# Substitutions in a minibinder against an NlpC/P60 domain-containing protein

The target is an NlpC/P60 domain-containing protein: MTQTEFINLMIGKPWVNRADTVDAVDCYGLVKLYKQIVEGVELPQATGYKEGFAFDGIWRRETKRTWWQIGTWTNGAMVTFYDQSMKPMHIGICVGNQQVLHARGNEANGGKVEIHSISALSKAYKAVSFHEVING

The starting binder is: MKELKKLMLEVVAKVEDVLENTDEEDISAKADDLFSDFFMKVRKIRKISNAERDKVIEDLEVIQFEVSSGKYDKKEIKRKLKKTRKKIKKLN

Here is the predicted structure of the unmutated complex.
């Protein structure tokens, strides 16, 4: 499946905490699903993800094991957004030209898969980082 | 641009209505949904390049993130929407 086909399939899909299917995703579930469907990269189930562990702990383990940091926006990379305390709060996939495909949501209000510019998202968060899959 | 400008003015008006006529606890969710629906429609406009579209919609993306934050200032969001409306009307 192409990146464009994946975007068209997933846009508007519901945010559901710890979901990782074409019917529903959370922020990490969408990134994992993209790598599997678009890039053909099988990622192991992140430790603690389905158990509902805190996202920042899961992210820290995965960025030491599965992902390696790169310096800039790169099509297909994972982008991470941080709060004022440099806590990783949200992630998405770099798509198109300077865009981010991501599932925005929370338990209180739900949410959905959307696409926004990296420029606008960078104004909403303290910092950003980018990662690619190790040995993809 | 004419279709994009129309949709942008419509979403601004709808969000202004939500800010005025919706219980405080529901504003974030309703406004976020209105913006999300707008962005989905805008992606379907074929007469505008992605670069042109992305340039003109950014202010609305930022406003969406602010109103969704749960710690937004209602008066400030209204002010930004009025400022953005003026910019939209100047688009060719």
């Amino acid at each position: 499946m192409t990146q464009t086909e994946f975007i068209n399939l997933m846009i508007g899909k519901p945010w559901v905490n710890r979901a990782d299917t074409v019917d529903a995703v959370d922020c990490y579930g969408l990134v994992k699903l993209y790598k599997q469907i678009v890039e053909g990269v099988e990622l192991p189930q992140a430790t603690g993800y389905k158990e509902g562990f805190a996202f920042d702990g899961i992210w820290r383990r995965e960025t030491k094991r599965t992902w390696w940091q790169i310096g800039t926006w790169t099509n297909g990379a994972m982008v991470t957004f941080y709060d004022q305390s440099m806590k990783p709060m949200h992630i998405g996939i770099c798509v198109g030209n300077q865009q981010v495909l991501h599932a925005r949501g929370n338990e209180a209000n739900g949410g959905k898969v959307e696409i926004h510019s990296i420029s606008a998202l960078s104004k909403a968060y303290k910092a950003v980082s980018f990662h690619e899959v190790i040995n993809g | 641009m004419k279709e994009l400008k129309k949709l942008m003015l419509e979403v601004v008006a709808k969000v202004e209505d939500v800010l005025e006529n919706t219980d405080e606890e529901d504003i974030s969710a309703k406004a976020d949904d209105l913006f999300s629906d707008f962005f989905m429609k805008v992606r379907k406009i074929r007469k505008i390049s992605n670069a042109e579209r992305d340039k003109v919609i950014e202010d609305l993306e930022v406003i969406q993130f602010e109103v969704s934050s749960g710690k937004y200032d209602k008066k400030e969001i209204k002010r930004k929407l009025k400022k953005t409306r003026k910019k939209i009307k100047k688009l060719n």

All structures and outcomes here are computed predictions, with nothing measured in a lab.

Step 1. D33Y/Q64W ranks far worse than the starting design. On the binder's second helix, Asp33 only grazes target Lys112, while Gln64 on the third hydrogen-bonds to target Glu114 and His116. The variant has no reliable pose, but a bulky indole is probably a poor replacement for that amide.

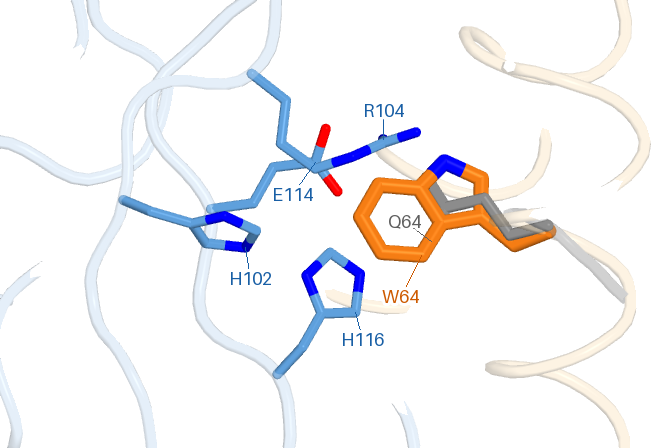
Q64W, overlaid on the earlier design's pose, with the old side chain gray, the new one orange, and target His102, Arg104, Glu114 and His116 blue. The close-ups each come from a single predicted structure, whose polar contacts are dashed; the discussion ignores those that don't recur across predictions.

Step 2. F65Y/S68M is predicted to destabilize the complex greatly. On the binder's third helix, Phe65 lies against target Arg104, His116, Ala120, Leu121 and Ala124, and Ser68 hydrogen-bonds to that same arginine. The variant cannot be placed with confidence. Tyrosine may push a hydroxyl into a largely nonpolar patch, while methionine gives up the hydroxyl that serine uses.

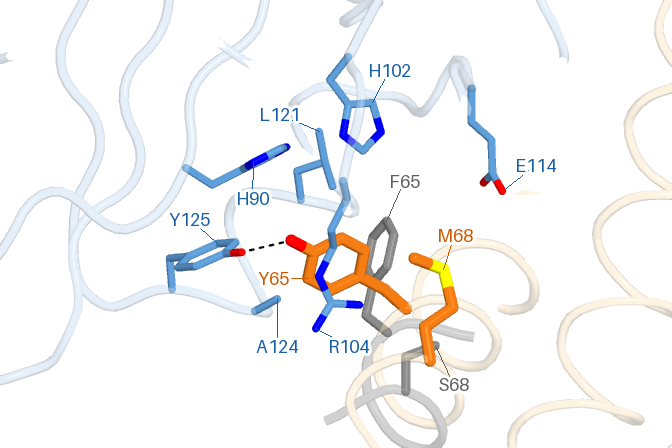
F65Y/S68M near target Arg104, Leu121, Ala124 and Tyr125.

Step 3. With R43F/D54T/Q64S/F65M, predicted affinity decreases sharply. Binder Arg43, on the second helix, rests on target Ile115, and binder Asp54, on the third, hydrogen-bonds to target Gln99. Both change along with binder Gln64 and Phe65, and without a dependable pose the loss cannot be assigned to any one site.

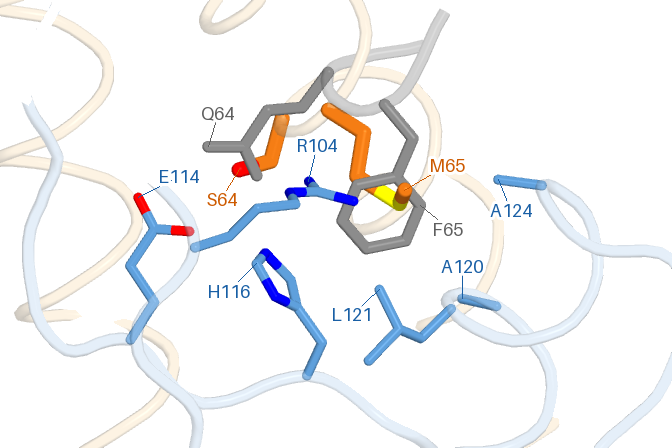
Q64S/F65M beside target Glu114, His116, Ala120 and Leu121.

Step 4. D32Q/R43W ranks much worse. Binder Trp43 spreads over target Ile7, Ile11 and Ile115 and hydrogen-bonds to Asn8. However, binder Asp32, on the second helix, trades its salt bridge with target Arg104 for a glutamine hydrogen bond to target Glu114, and binder Ser36 stops packing against target Lys112. The lost salt bridge may outweigh the added packing; a larger contact surface need not mean a better design.

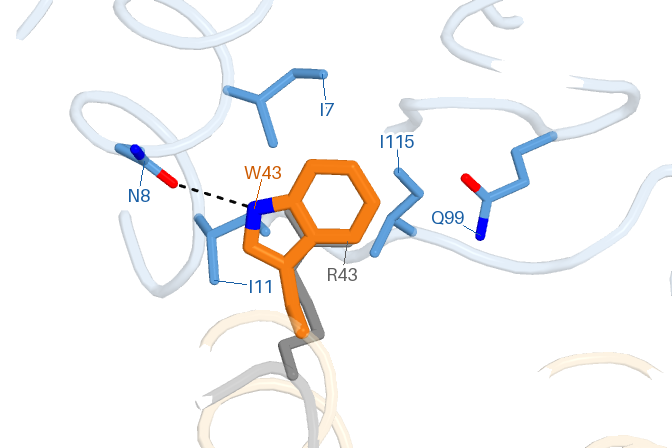
R43W with target Ile7, Asn8, Ile11 and Ile115.

Step 5. The R43S/E58Y variant is predicted to bind far more weakly. Glu58, on the binder's third helix, hydrogen-bonds to target Ser119 and forms a salt bridge with target Lys123. No trustworthy pose emerges, but tyrosine lacks the charge for that bridge, and serine is probably too small to cover target Ile115 as arginine does.

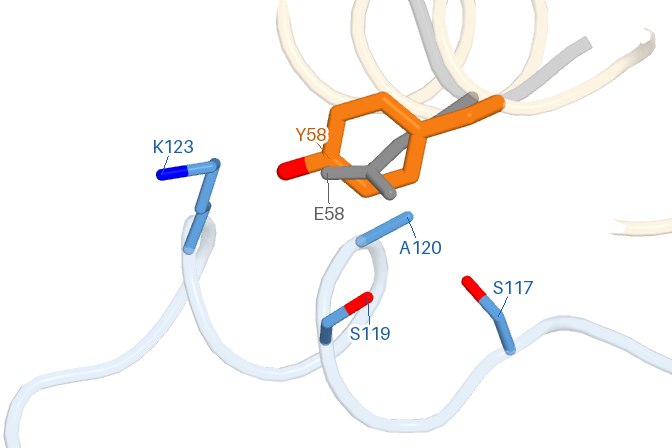
E58Y near target Ser117, Ser119, Ala120 and Lys123.

Step 6. E58I/F65W brings a large decrease in predicted affinity. Isoleucine can make neither of binder Glu58's polar interactions, and tryptophan may be too big for the target patch around Leu121. Both explanations are inferences, since the variant's placement is uncertain.

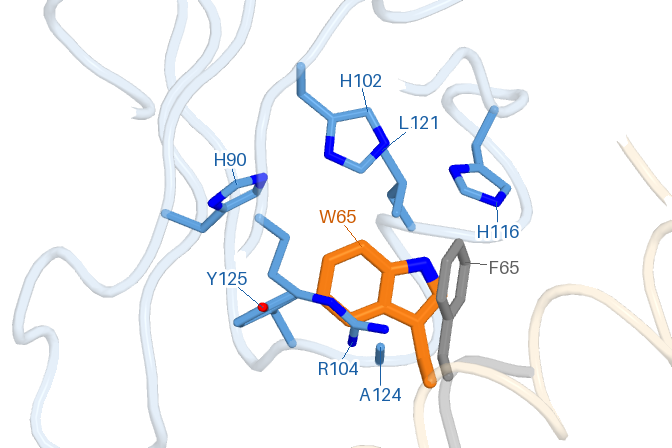
F65W among target Arg104, His116, Leu121 and Tyr125.

Step 7. S36K/F39L ranks worse. On the binder's second helix, Ser36 touches target Lys112 and hydrogen-bonds to target Glu114. Lysine merely packs against that glutamate and brings a positive charge near target Arg104, a likely source of repulsion. Binder residue 39 only brushes target His116 in either form. Elsewhere, binder Arg43 and Asp54 lose their contacts with target Ile115 and Gln99, and binder Lys55 approaches the like-charged target Lys123.

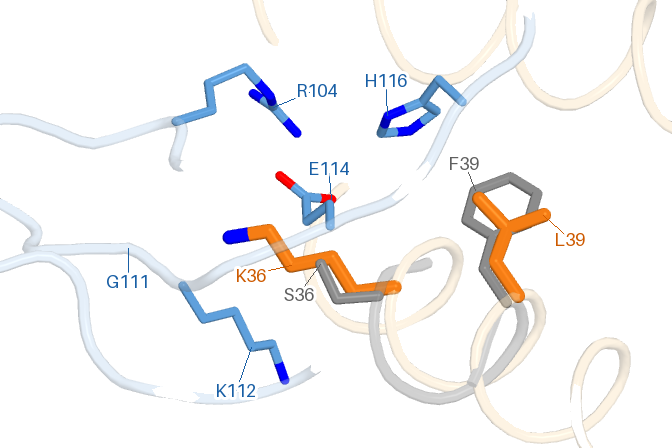
S36K/F39L with target Arg104, Lys112, Glu114 and His116.

Step 8. D32P/F65Y is predicted to destabilize the complex severely. Proline removes the charge that pairs with target Arg104 and may distort the binder's second helix, while tyrosine again adds a hydroxyl at binder position 65. No reliable pose is available to help separate these effects.

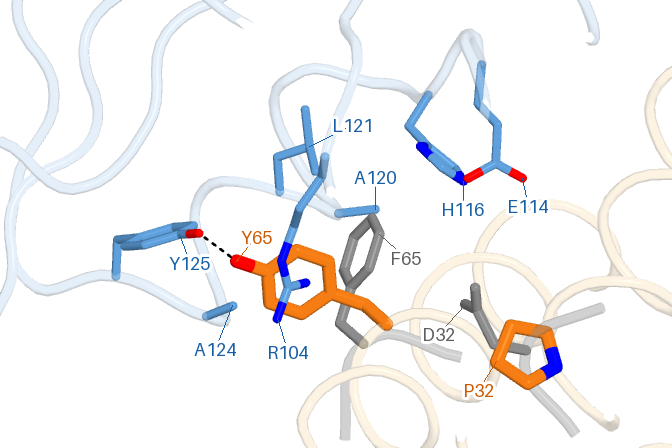
D32P/F65Y near target Arg104, Glu114, Leu121 and Ala124.

Step 9. Predicted affinity decreases steeply with A29S/D33K/Q64N/F65W. On the binder's second helix, Ala29 and Asp33 make only glancing contact with target Asn109 and Lys112, respectively. The new arrangement is unresolved. Plausible costs include repulsion between binder Lys33 and target Lys112, a shorter amide at binder position 64 and an oversized ring at 65.

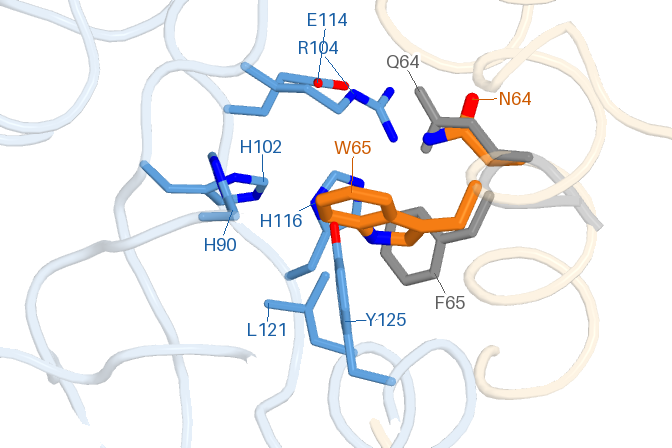
Q64N/F65W beside target Arg104, Glu114, His116 and Leu121.

Step 10. M40F/R43L/E58N/F65H ranks far worse. Met40, on the binder's second helix, packs against target Ile11, and where the new side chains would sit is unclear. Asparagine forfeits the salt bridge to target Lys123, and histidine makes binder position 65 more polar. Either could mask the effects at 40 and 43.

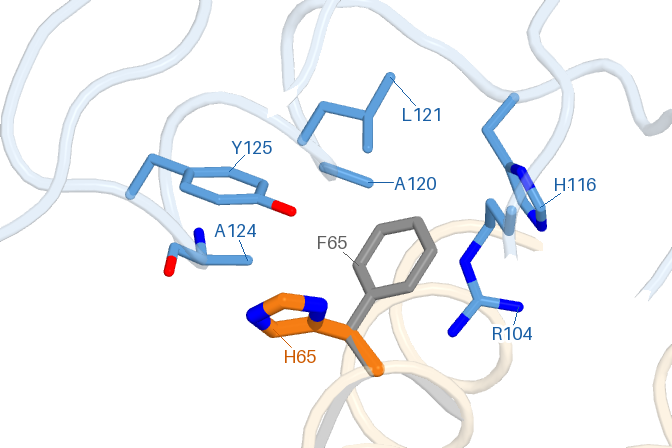
F65H, overlaid on the earlier design's pose, with target His116, Ala120, Leu121 and Ala124.

Step 11. A29V/F65L is predicted to bind more tightly and replaces the starting sequence as the working design. Binder Val29 packs against target Asn109, which alanine hardly reaches. Binder Leu65 keeps the ring's target partners: Arg104, His116, Ala120, Leu121 and Ala124. An aromatic side chain is thus dispensable here, although the gain could come from either substitution.

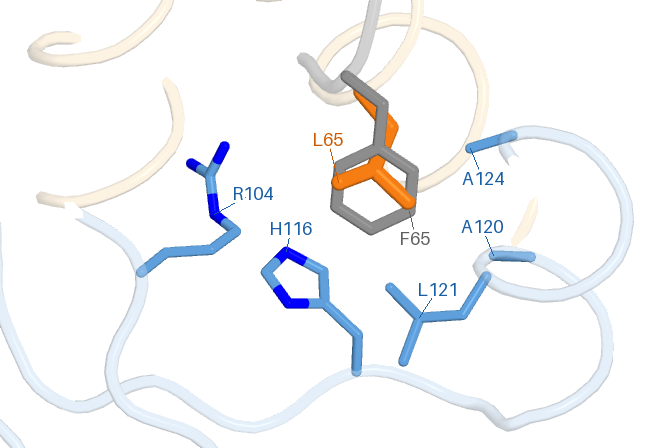
F65L with target Arg104, His116, Ala120, Leu121 and Ala124.

Step 12. T22A/D26K/M40I/R53E ranks better than the working design, and all four substitutions are carried forward. Binder Met40 by now only skims target Ile11, Gly12 and Lys112, whereas isoleucine settles against Ile11. Binder Arg43 gains packing on target Ile7 and a hydrogen bond to Asn8, while binder Leu65 leaves target His116. Binder positions 22 (loop), 26 (second helix) and 53 (third helix) have no consistent target contact before or after. Better nonpolar packing is a reasonable explanation, but those three could contribute indirectly.

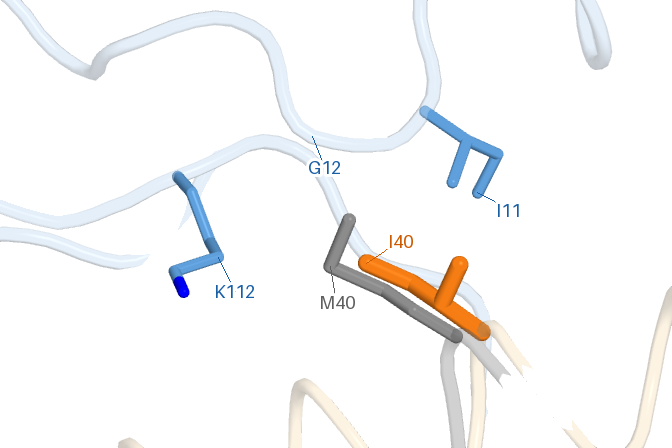
M40I beside target Ile11, Gly12 and Lys112.

Step 13. With V29H/S36Q/E61S/L65F, predicted affinity decreases greatly. Glu61, on the binder's third helix, lies against target His116 and hydrogen-bonds to both the backbone and side chain of target Ser117. Serine is probably too short to do the same. The other substitutions put contacts with target Asn109 and Glu114 at risk and restore the original ring at binder position 65. The pose is uncertain, and so is the main cause.

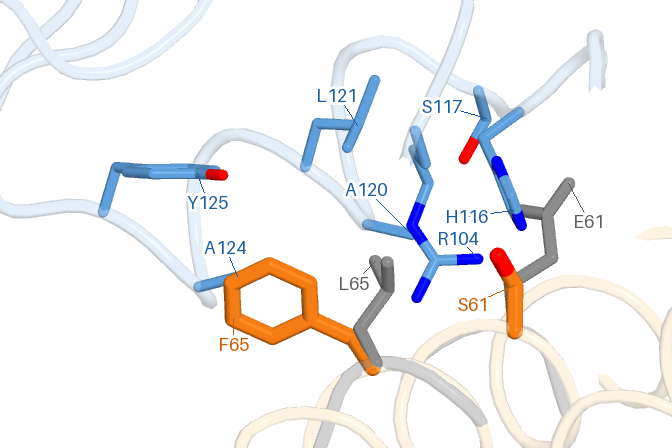
E61S/L65F, overlaid on the earlier design's pose, with target His116, Ser117, Ala120 and Leu121.

Step 14. F39N/R43V is predicted to stabilize the complex, and both substitutions enter the working design. Binder Val43 exchanges arginine's contacts with target Ile7 and Asn8 for packing on Ile11 and Ile115, and binder Ile40 now also reaches target Gly12. Binder Asn39 lightly touches target Glu114 and Ile115, where phenylalanine has no steady partner. Meanwhile, binder Val29, Glu61 and Leu65 lose packing on target Asn109, Ala120 and Arg104, respectively. A compact nonpolar side chain plausibly suits the target's isoleucines, though valine's effect is not separated from asparagine's.

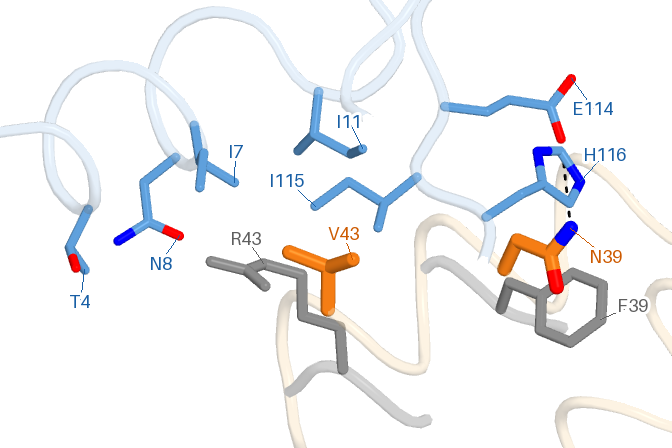
F39N/R43V near target Ile7, Ile11, Glu114 and Ile115.

Step 15. I40L/L65P is predicted to bind much more weakly than the working design. Binder Ile40 covers target Ile11 and Gly12, and binder Leu65 covers target Ala120, Leu121 and Ala124. The variant yields no credible pose. Proline probably disrupts the third helix as well as removing leucine's packing, but the altered branching at position 40 may also matter.

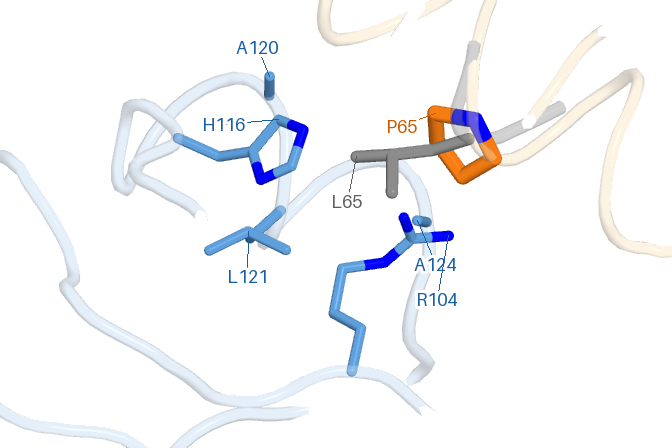
L65P, overlaid on the earlier design's pose, with target Ala120, Leu121 and Ala124.

Step 16. D32N/S68A leaves predicted affinity about unchanged and is not carried forward. Binder Asn32 hydrogen-bonds to target Arg104 in place of the salt bridge, and binder Ala68 loses serine's hydrogen bond, scarcely touching that arginine. Removing aspartate's charge may compensate by easing repulsion from nearby target Glu114.

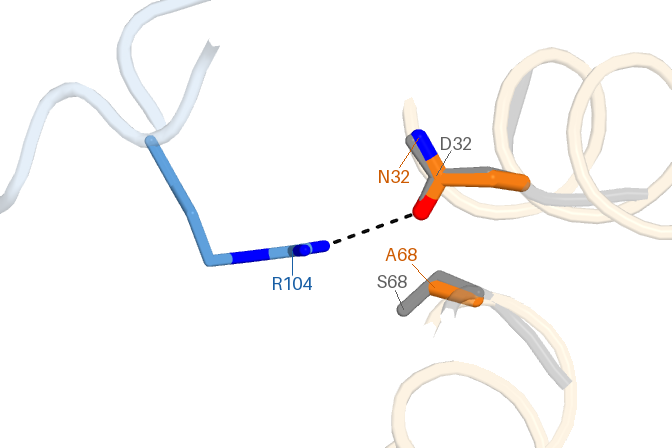
D32N/S68A beside target Arg104.

The best design overall is the one from step 14. It carries T22A/D26K/A29V/F39N/M40I/R43V/R53E/F65L, ranks far better than the start and has a confidently predicted interface.

Its sequence is: MKELKKLMLEVVAKVEDVLENADEEKISVKADDLFSDFNIKVVKIRKISNAEEDKVIEDLEVIQLEVSSGKYDKKEIKRKLKKTRKKIKKLN

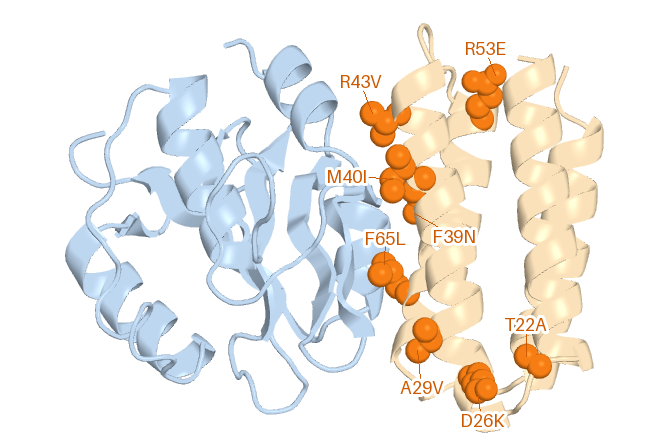
The final complex, with the target pale blue, the binder pale orange and side chains that differ from the start as orange spheres.

Against this target, the predictions favor branched aliphatic side chains at the binder's nonpolar contacts: Ile40 on target Ile11 and Gly12, Val43 on target Ile11 and Ile115, and Leu65 on target Ala120, Leu121 and Ala124. Around these, they favor keeping the polar network. Binder Glu58 supplies a carboxylate for target Ser119 and Lys123, and binder Glu61 supplies one for target Ser117. The amide of binder Gln64 links target Glu114 and His116, and the small hydroxyl of binder Ser36 also serves that glutamate. Binder Asp32 and Ser68 engage target Arg104, although asparagine and alanine together are tolerated there.

The predictions disfavor variants that put proline in the binder's contact helices, lysine at 36, aromatic rings at 40 or 43, or tyrosine, tryptophan or histidine at 65, as well as those that replace Glu58, Glu61 or Gln64. Because every step combines substitutions, these preferences describe combinations more securely than any single residue.